Side-chain swaps in a nanobody against a MarR-type protein

The target was an HTH marR-type domain-containing protein.

Target sequence: MLVKQQAVRPAGLTVAQYAALLVLNDHPGVSAAELARRCRVTPQTMTTILRNLEAADLIVRVPHEVHRNVLETRLTEAGRAAFEVADERASAVERRLADEFSAEERETLRALLARCSKVLTEQA

Starting nanobody, numbered sequentially along the chain: QVQLQESGGGLVQPGSSLRLSCAASGFNFEHARMAWVRQAPGKGPEWVSSINSSGSDTWYATSVKGRFSISRDNPSKTLYLQMNSLRPEDSAVYYCARESSFGLLGEYAYRGQGTQVTVSS

Structure prediction before any mutation:
């Protein structure tokens, strides 16, 4: 996460914002509830993320044509552009790791980093 | 449903060339970054090359740079890999894949059945 955070910050995005835009790029028109589930954040956290993205003109929220009490979330043109810059920088990190390490080594590294993250967050 | 079908593999001598093709369907190909990945017997998958959605930017693993060329034709939804100066260590099953920023080689749901390339004297 720290390496991806550094990759996406020049595009003006937090990692959480990038993750939301990534899901919207793959699943345009999803509800905020679906987006929160896919990004593994609480609905309250997603509401904050979406408010900030909407204020920055990176997304729009519109009523669903059939289920009008449901808001669809979609990227704006500016949101797509910001996402593409951040996504390319994040993908470049993945390509460098893929070139340097075998699949087995990358899985080991991911598992070890996950253990580190769990230890550091659960000590609170 | 995402479908990717690789072709163009074969048995060739060292120094030969091959051109692999990948037919894509079930997703918006022209908006997707694409990759080639290969897997030799007894080894994990190895990233080979990637290309952005428009085809304007390409990337190559160190082991193939200068010998392989990735390209795409968005109207026909086809990805290509031109492999020149083939070596025995290039022998593998080659897979076409949708590139994901969260893991190229762990995203098997986004690759085809593969095409065998064998380089031997």
């Amino acid at each position: 996460m720290l390496v991806k955070q550094q990759a996406v910050r020049p595009a003006g995005l937090t990692v959480a914002q990038y993750a939301a835009l990534l899901v919207l790029n793959d699943h345009p028109g999803v509800s905020a509830a679906e987006l929160a589930r896919r990004c593994r954040v609480t609905p309250q956290t997603m509401t904050t993320i979406l408010r900030n993205l909407e204020a920055a003109d990176l997304i729009v929220r519109v009523p669903h044509e059939v289920h009008r009490n449901v808001l669809e979330t979609r990227l704006t043109e500016a949101g797509r552009a910001a996402f593409e810059v951040a996504d390319e920088r994040a993908s470049a990190v993945e390509r460098r790791l893929a070139d340097e390490f075998s699949a087995e080594e990358r899985e080991t590294l991911r598992a070890l980093l996950a253990r580190c993250s769990k230890v550091l967050t659960e000590q609170a | 449903q995402v479908q990717l079908q690789e072709s163009g593999g074969g048995l060739v001598q060292p120094g030969s060339s091959l051109r692999l093709s990948c037919a894509a369907s079930g997703f918006n190909f022209e908006h997707a970054r694409m990759a080639w990945v290969r897997q030799a017997p007894g080894k994990g998958p190895e990233w080979v090359s990637s290309i952005n959605s428009s085809g304007s930017d390409t990337w190559y693993a160190t082991s193939v740079k200068g010998r392989f060329s990735i390209s795409r034709d968005n109207p026909s939804k086809t990805l290509y890999l031109q492999m020149n100066s083939l070596r025995p260590e290039d022998s593998a099953v080659y897979y076409c894949a949708r590139e994901s920023s969260f893991g190229l080689l762990g995203e098997y749901a986004y690759r085809g059945q593969g095409t065998q390339v064998t380089v031997s004297s």

All structures and binding outcomes described here were predicted by computation, and none was measured.

Variant 1. The starting binder received two swaps, R to H at position 33 in CDR1 and G to R at position 103 in CDR3. R33 had formed a salt bridge with target D87 and a hydrogen bond with S91, while G103 had grazed target E94. The variant ranked lower and was set aside. It had no reliable modelled placement, possibly because the shorter, mostly neutral histidine could not replace that salt bridge, or because arginine crowded the glycine site.

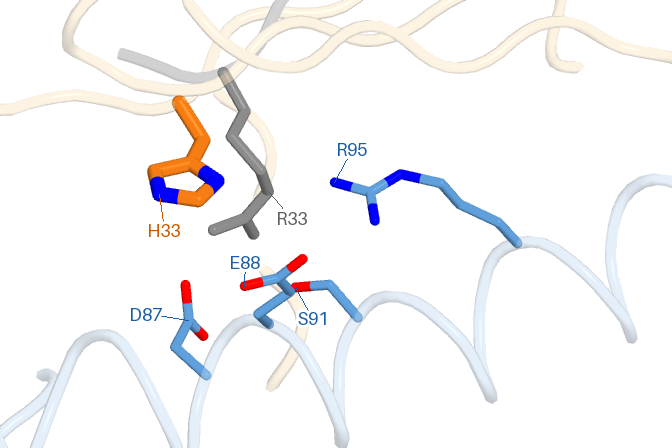
R to H at position 33 near target D87, E88, S91 and R95, with the old side chain gray, the new one orange and target residues blue. In every panel, a dashed line is a polar contact in that particular model; the text follows the consensus of the predictions, so the two can differ.

Variant 2. CDR3 took E to I at position 99, S to F at position 101 and L to I at position 104. E99 had paired with target R95, L104 had rested against the same arginine, and S101 had hydrogen-bonded to target K4, Y18 and D87. This combination ranked lower than the start, which was retained. No dependable complex emerged, and replacing two polar contacts with hydrophobic groups was a plausible cause.

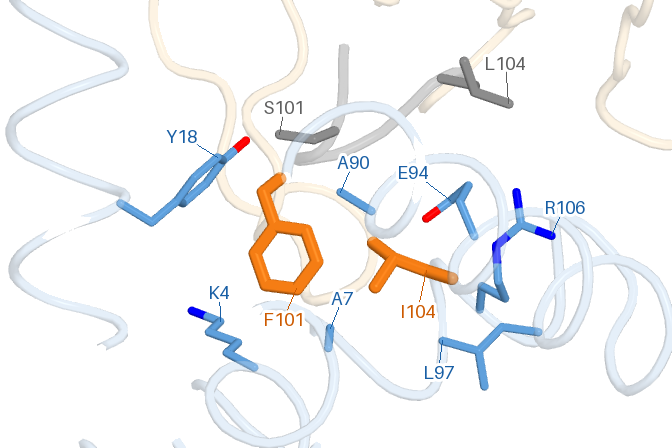
S to F at position 101 and L to I at position 104, with target K4, Y18, A90 and E94.

Variant 3. The swaps were F to L at position 102 and A to L at position 109, both in CDR3. F102 had leaned on target L22, and A109 had lacked a steady partner. The variant ranked far higher and became the best design so far. L102 nestled against target Y18, A19 and L22 and made a backbone hydrogen bond to K4, while L109 brushed target L22 and D26. Binder R33, S101 and Y110 gained contacts with target E88, S91 and R38, respectively. The loop may have settled better against this helical surface, though neither swap was tested alone.

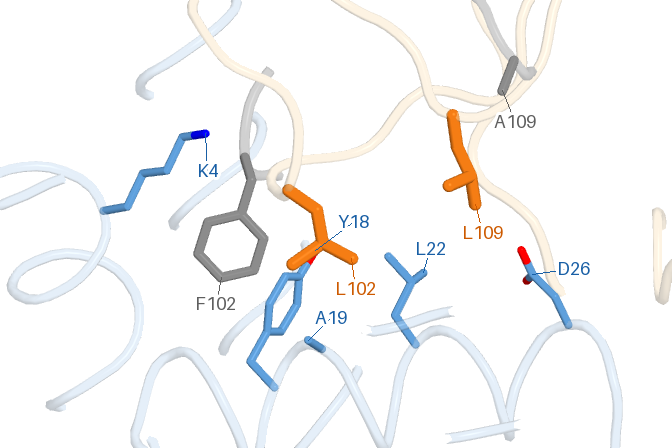
F to L at position 102 and A to L at position 109, with target Y18, A19, L22 and D26.

Variant 4. In CDR3 of that design, R to T at position 98 accompanied G to S at position 103. R98 had formed a salt bridge with target D26, and G103 had lightly touched target K4 and E94. The pair ranked far lower and was dropped. Its position on the target was uncertain. Threonine could not supply the charge pairing, and serine may have restricted a turn that glycine allowed.

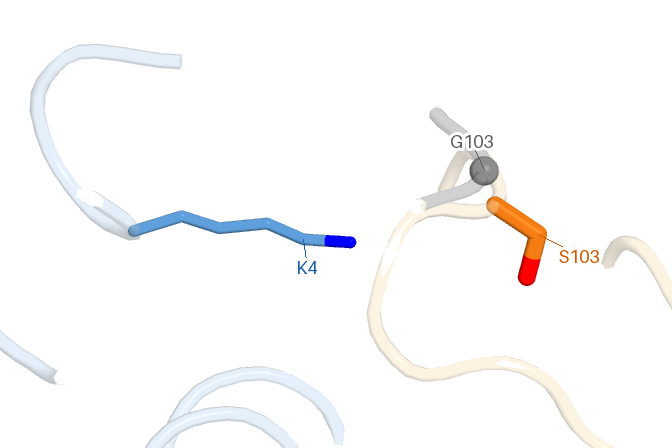
G to S at position 103, beside target K4.

Variant 5. F to M at position 27 in CDR1 was combined with L to R at position 105 in CDR3. F27 had skimmed target D26 and H27, and L105 had lain against target R106. The result ranked far lower, with no convincing bound arrangement. Repulsion between the new arginine and target R106 was one possibility, and loss of aromatic support for CDR1 was another.

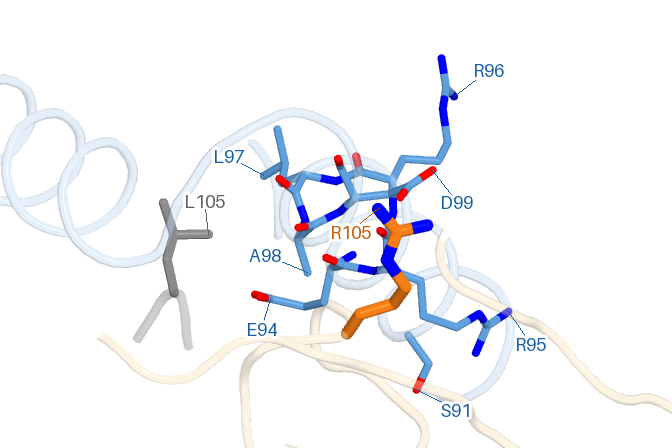
L to R at position 105, with target residues including E94, R95 and A98.

Variant 6. This variant carried G to Q at position 26 and R to H at position 33 in CDR1, plus L to W at position 104 in CDR3. G26 had grazed target H27, R33 had formed salt bridges with target D87 and E88, and L104 had just reached target M1 and K4. It ranked lower. W104 packed against target K4, L97, R110 and L113, and Q26 changed little, but H33 scarcely met the two acids and binder S101 lost its bond to target S91. The lost polar contacts may have outweighed the added packing.

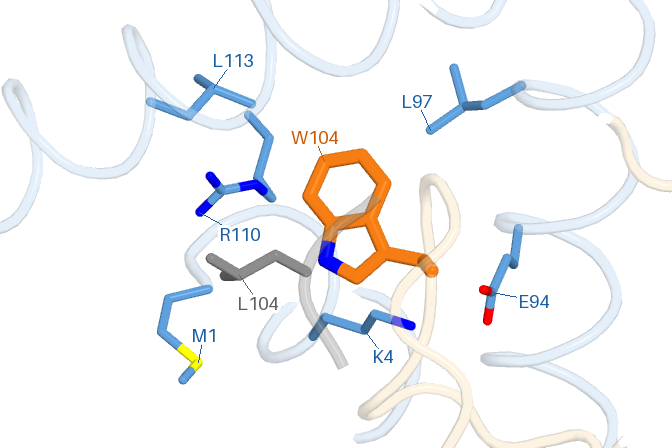
L to W at position 104, among target K4, E94, L97, R110 and L113.

Variant 7. H to E at position 31 in CDR1 came with L to W at position 102 in CDR3. H31 had hydrogen-bonded to target R80 and, through its backbone, N25, while L102 had sat against target Y18, A19 and L22. The variant ranked far lower and was not kept. It could not be placed with confidence, so no contacts showed whether the new charge, the larger ring or their combination was responsible.

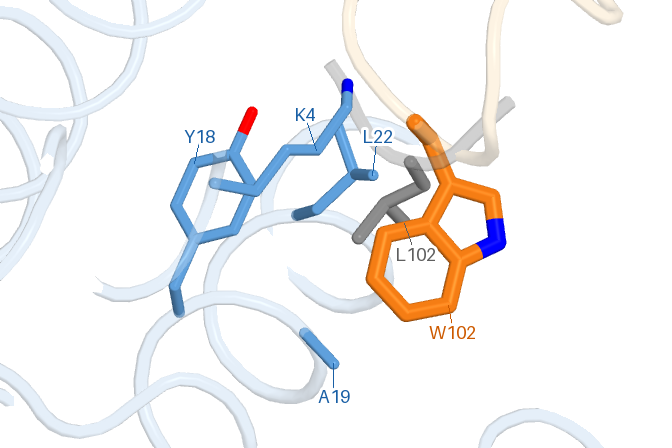
L to W at position 102, with target K4, Y18, A19 and L22.

Variant 8. CDR3 received R to D at position 98 and S to M at position 101. R98 had paired with target D26, and S101 had touched target Y18 while hydrogen-bonding to K4 and S91. These swaps ranked far lower and gave no trustworthy complex. Aspartate would have faced a like charge, and methionine may have been too long for the space serine occupied.

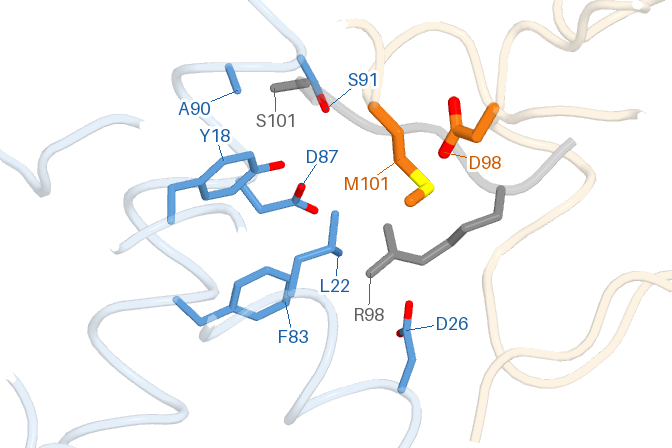
S to M at position 101 and R to D at position 98, with target Y18, D26, D87 and S91.

Variant 9. Three adjacent CDR3 swaps were made: S to T at position 100, S to G at position 101 and L to W at position 102. S100 had made no lasting contact, S101 had bonded to target K4 and S91, and L102 had covered target Y18, A19 and L22. Ranking higher, this became the best design so far. T100 met target L22 and S91, the G101 backbone hydrogen-bonded to target Y18 and D87, and W102 spread across target K4, V15, Y18 and A19. Glycine may have let the loop accommodate the larger ring. The outcome of variant 7 thus probably reflected its glutamate or the tryptophan's different neighbors.

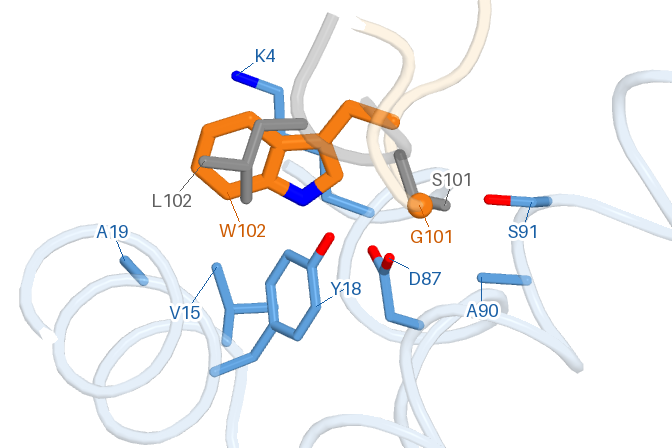
S to G at position 101 and L to W at position 102, with target K4, V15, Y18, A19 and D87.

Variant 10. The updated design took W to Y at position 59 in CDR2 and G to P at position 101 in CDR3. W59 had rested on target E88 and R95, and G101 had bonded to target Y18 and D87. The variant ranked lower. Y59 stayed against target R95 and hydrogen-bonded to E88, whereas P101 exchanged glycine's bonds for one to target K4 and packing against Y18 and A90. Proline's rigidity and lack of a backbone NH offered a likely, though unisolated, explanation.

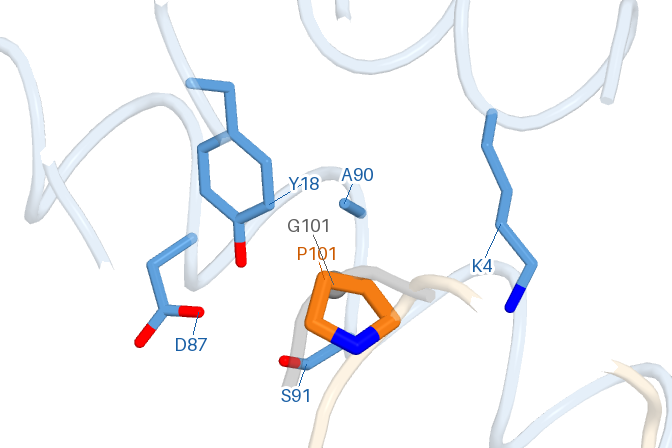
G to P at position 101, with target K4, Y18, D87 and A90.

Variant 11. N to L at position 28 in CDR1 was paired with S to D at position 50 in CDR2. N28 had hydrogen-bonded to the backbone of target N25 and contacted D26 and P28, while S50 had brushed target R95. The pair ranked lower. D50 gained a salt bridge with target R95, but L28 lost the bond to target N25, and binder G26, R33 and W47 also gave up contacts. The new charge pair apparently did not repay these losses.

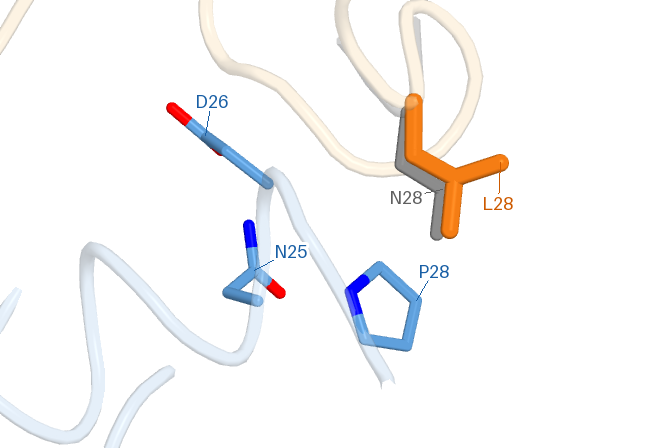
N to L at position 28, beside target N25, D26 and P28.

Variant 12. The swaps, all in CDR3, were R to Y at position 98, G to K at position 103 and Y to Q at position 108. R98 had bridged to target D26, G103 had grazed target E94, and Y108 had lacked a regular partner. This variant ranked far lower, and its binding geometry was unresolved. As in variants 4 and 8, losing the salt bridge was a suspect, although replacing glycine could also have mattered.

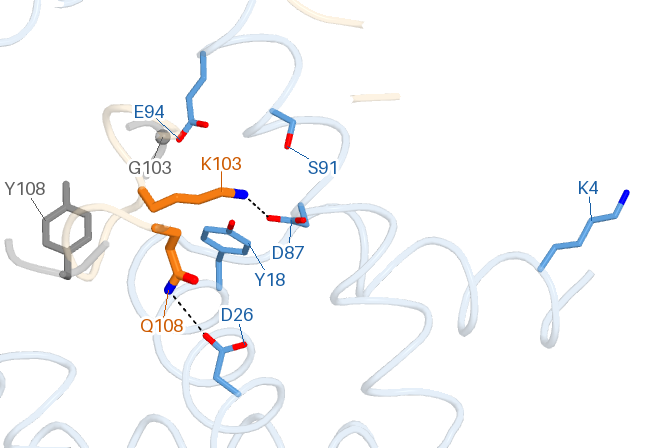
G to K at position 103 and Y to Q at position 108, with target K4, Y18, D26 and E94.

Variant 13. F to I at position 27 in CDR1 joined Y to R at position 108 in CDR3. F27 had lightly touched target D26 and H27, and Y108 had held no steady contact. The ranking was about the same, and neither swap was adopted. I27 still skimmed target D26, while R108 lay near the like charge of target R40. Both sites seemed peripheral enough to tolerate these changes.

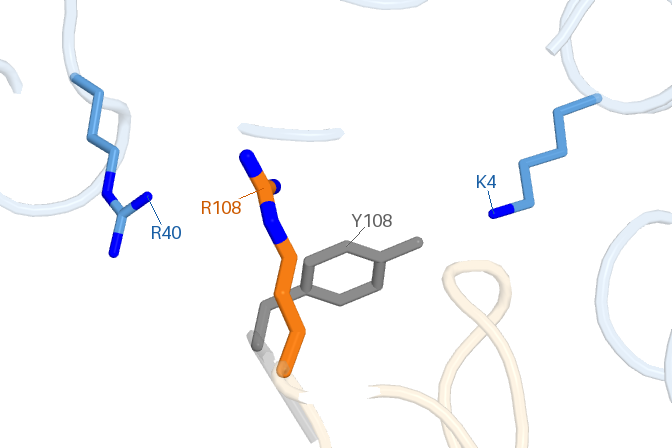
Y to R at position 108, with target K4 and R40.

Variant 14. Two acids were introduced, by W to D at position 59 in CDR2 and Y to D at position 108 in CDR3. W59 had lain against target E88 and R95, while Y108 had no consistent partner. The variant ranked roughly level with the best design so far, which stayed. D59 formed salt bridges with target R95 and R96, and D108 just reached target R40. Charge pairing may have compensated for the lost aromatic surface.

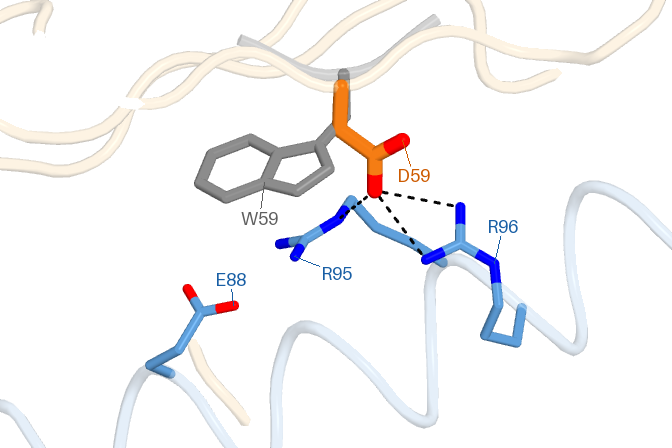
W to D at position 59, with target E88, R95 and R96.

Variant 15. CDR1 took F to R at position 27 and R to G at position 33, and CDR3 took L to V at position 105. R33 had paired with target D87 and E88, whereas F27 had only brushed target D26 and H27, and L105 target E94 and R106. The combination ranked far lower. No reliable complex was modelled, and removal of the salt bridges was the most evident of several possible causes.

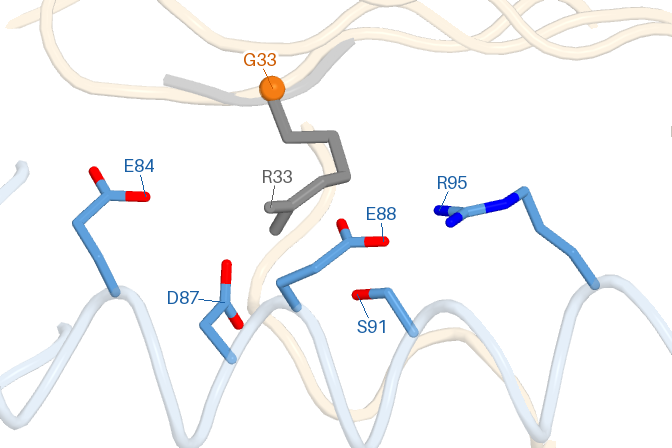
R to G at position 33, with target D87, E88, S91 and R95.

Variant 16. R to K at position 33 in CDR1 was tried with G to W at position 101 in CDR3. R33 had engaged both target D87 and E88, and the G101 backbone had bonded to target Y18 and D87. The result ranked lower. K33 kept only the salt bridge to target E88, while W101 packed against target V8, Y18 and A90 and hydrogen-bonded to Y18. Both positions had let go of target D87, which may have cost more than the ring added.

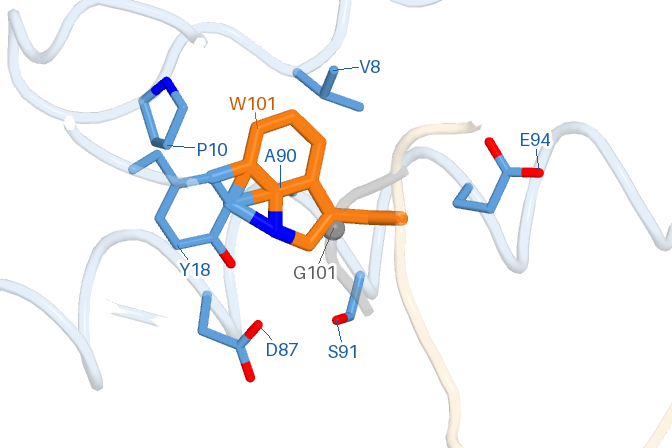
G to W at position 101, among target V8, Y18, D87 and A90.

Variant 17. H to Y at position 31 in CDR1 accompanied T to S at position 100 and W to L at position 102 in CDR3. H31 had bonded to target N25 and R80, T100 had met target L22 and S91, and W102 had covered target K4, V15, Y18 and A19. The ranking was essentially unchanged, and the swaps were not carried forward. Y31 still lay against target R80, S100 against target L22, and L102 against target Y18, A19 and L22. Since G101 remained, this hinted at its importance in variant 9, although the swap at position 31 prevented a clean comparison.

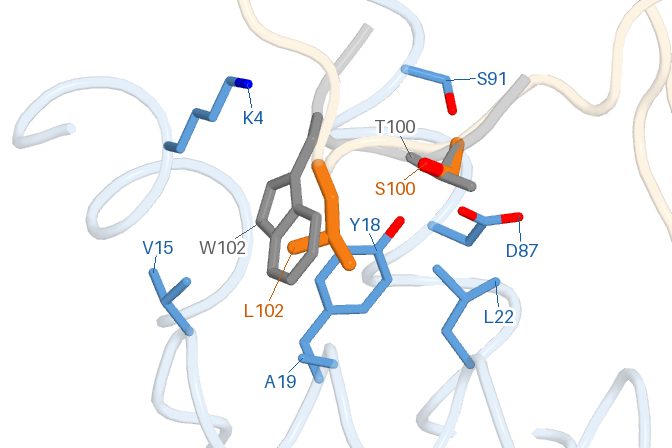
W to L at position 102 and T to S at position 100, with target V15, Y18, A19, L22 and S91.

The best design overall was variant 9, which ranked far higher than the start and had a moderately confident predicted interface. It differed from the start by S to T at position 100, S to G at position 101, F to W at position 102 and A to L at position 109.

Final sequence: QVQLQESGGGLVQPGSSLRLSCAASGFNFEHARMAWVRQAPGKGPEWVSSINSSGSDTWYATSVKGRFSISRDNPSKTLYLQMNSLRPEDSAVYYCARETGWGLLGEYLYRGQGTQVTVSS

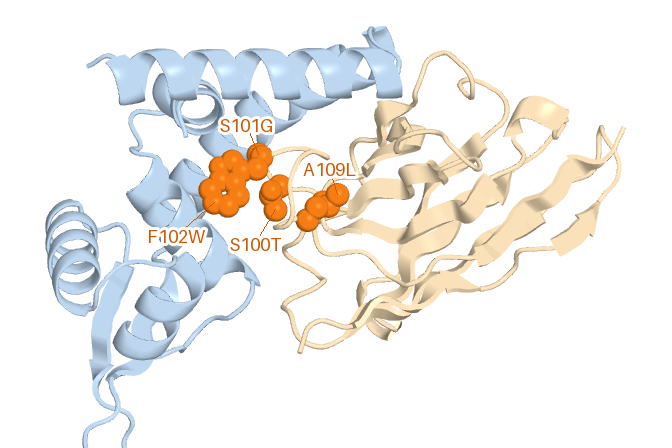
The whole final complex, with the target pale blue, the binder pale orange and side chains that differ from the start as orange spheres.

Against this target, the predictions favored a CDR3 with a very small residue at position 101, preferably glycine, beside target Y18 and D87, followed by tryptophan or leucine at 102 on the helical patch around target Y18 and A19. Around that center they favored complementary charges: binder R33 against target D87 and E88, binder R98 against target D26, and binder E99 against target R95. Binder N28 and H31 supplied hydrogen bonds around target N25, and the binder's framework residues W47 and T62 held the helix around target D99, though those two were never varied. Position 59 accepted tryptophan or aspartate, and position 108 appeared to tolerate either charge.

The predictions disfavored variants that replaced R33 or R98, put a bulky residue or proline at 101, added a side chain at 103 or replaced L105. Because every swap came with others, these were recurring patterns rather than isolated effects. Extra hydrophobic packing did not improve predicted binding in variants that also gave up the salt bridge to target D87.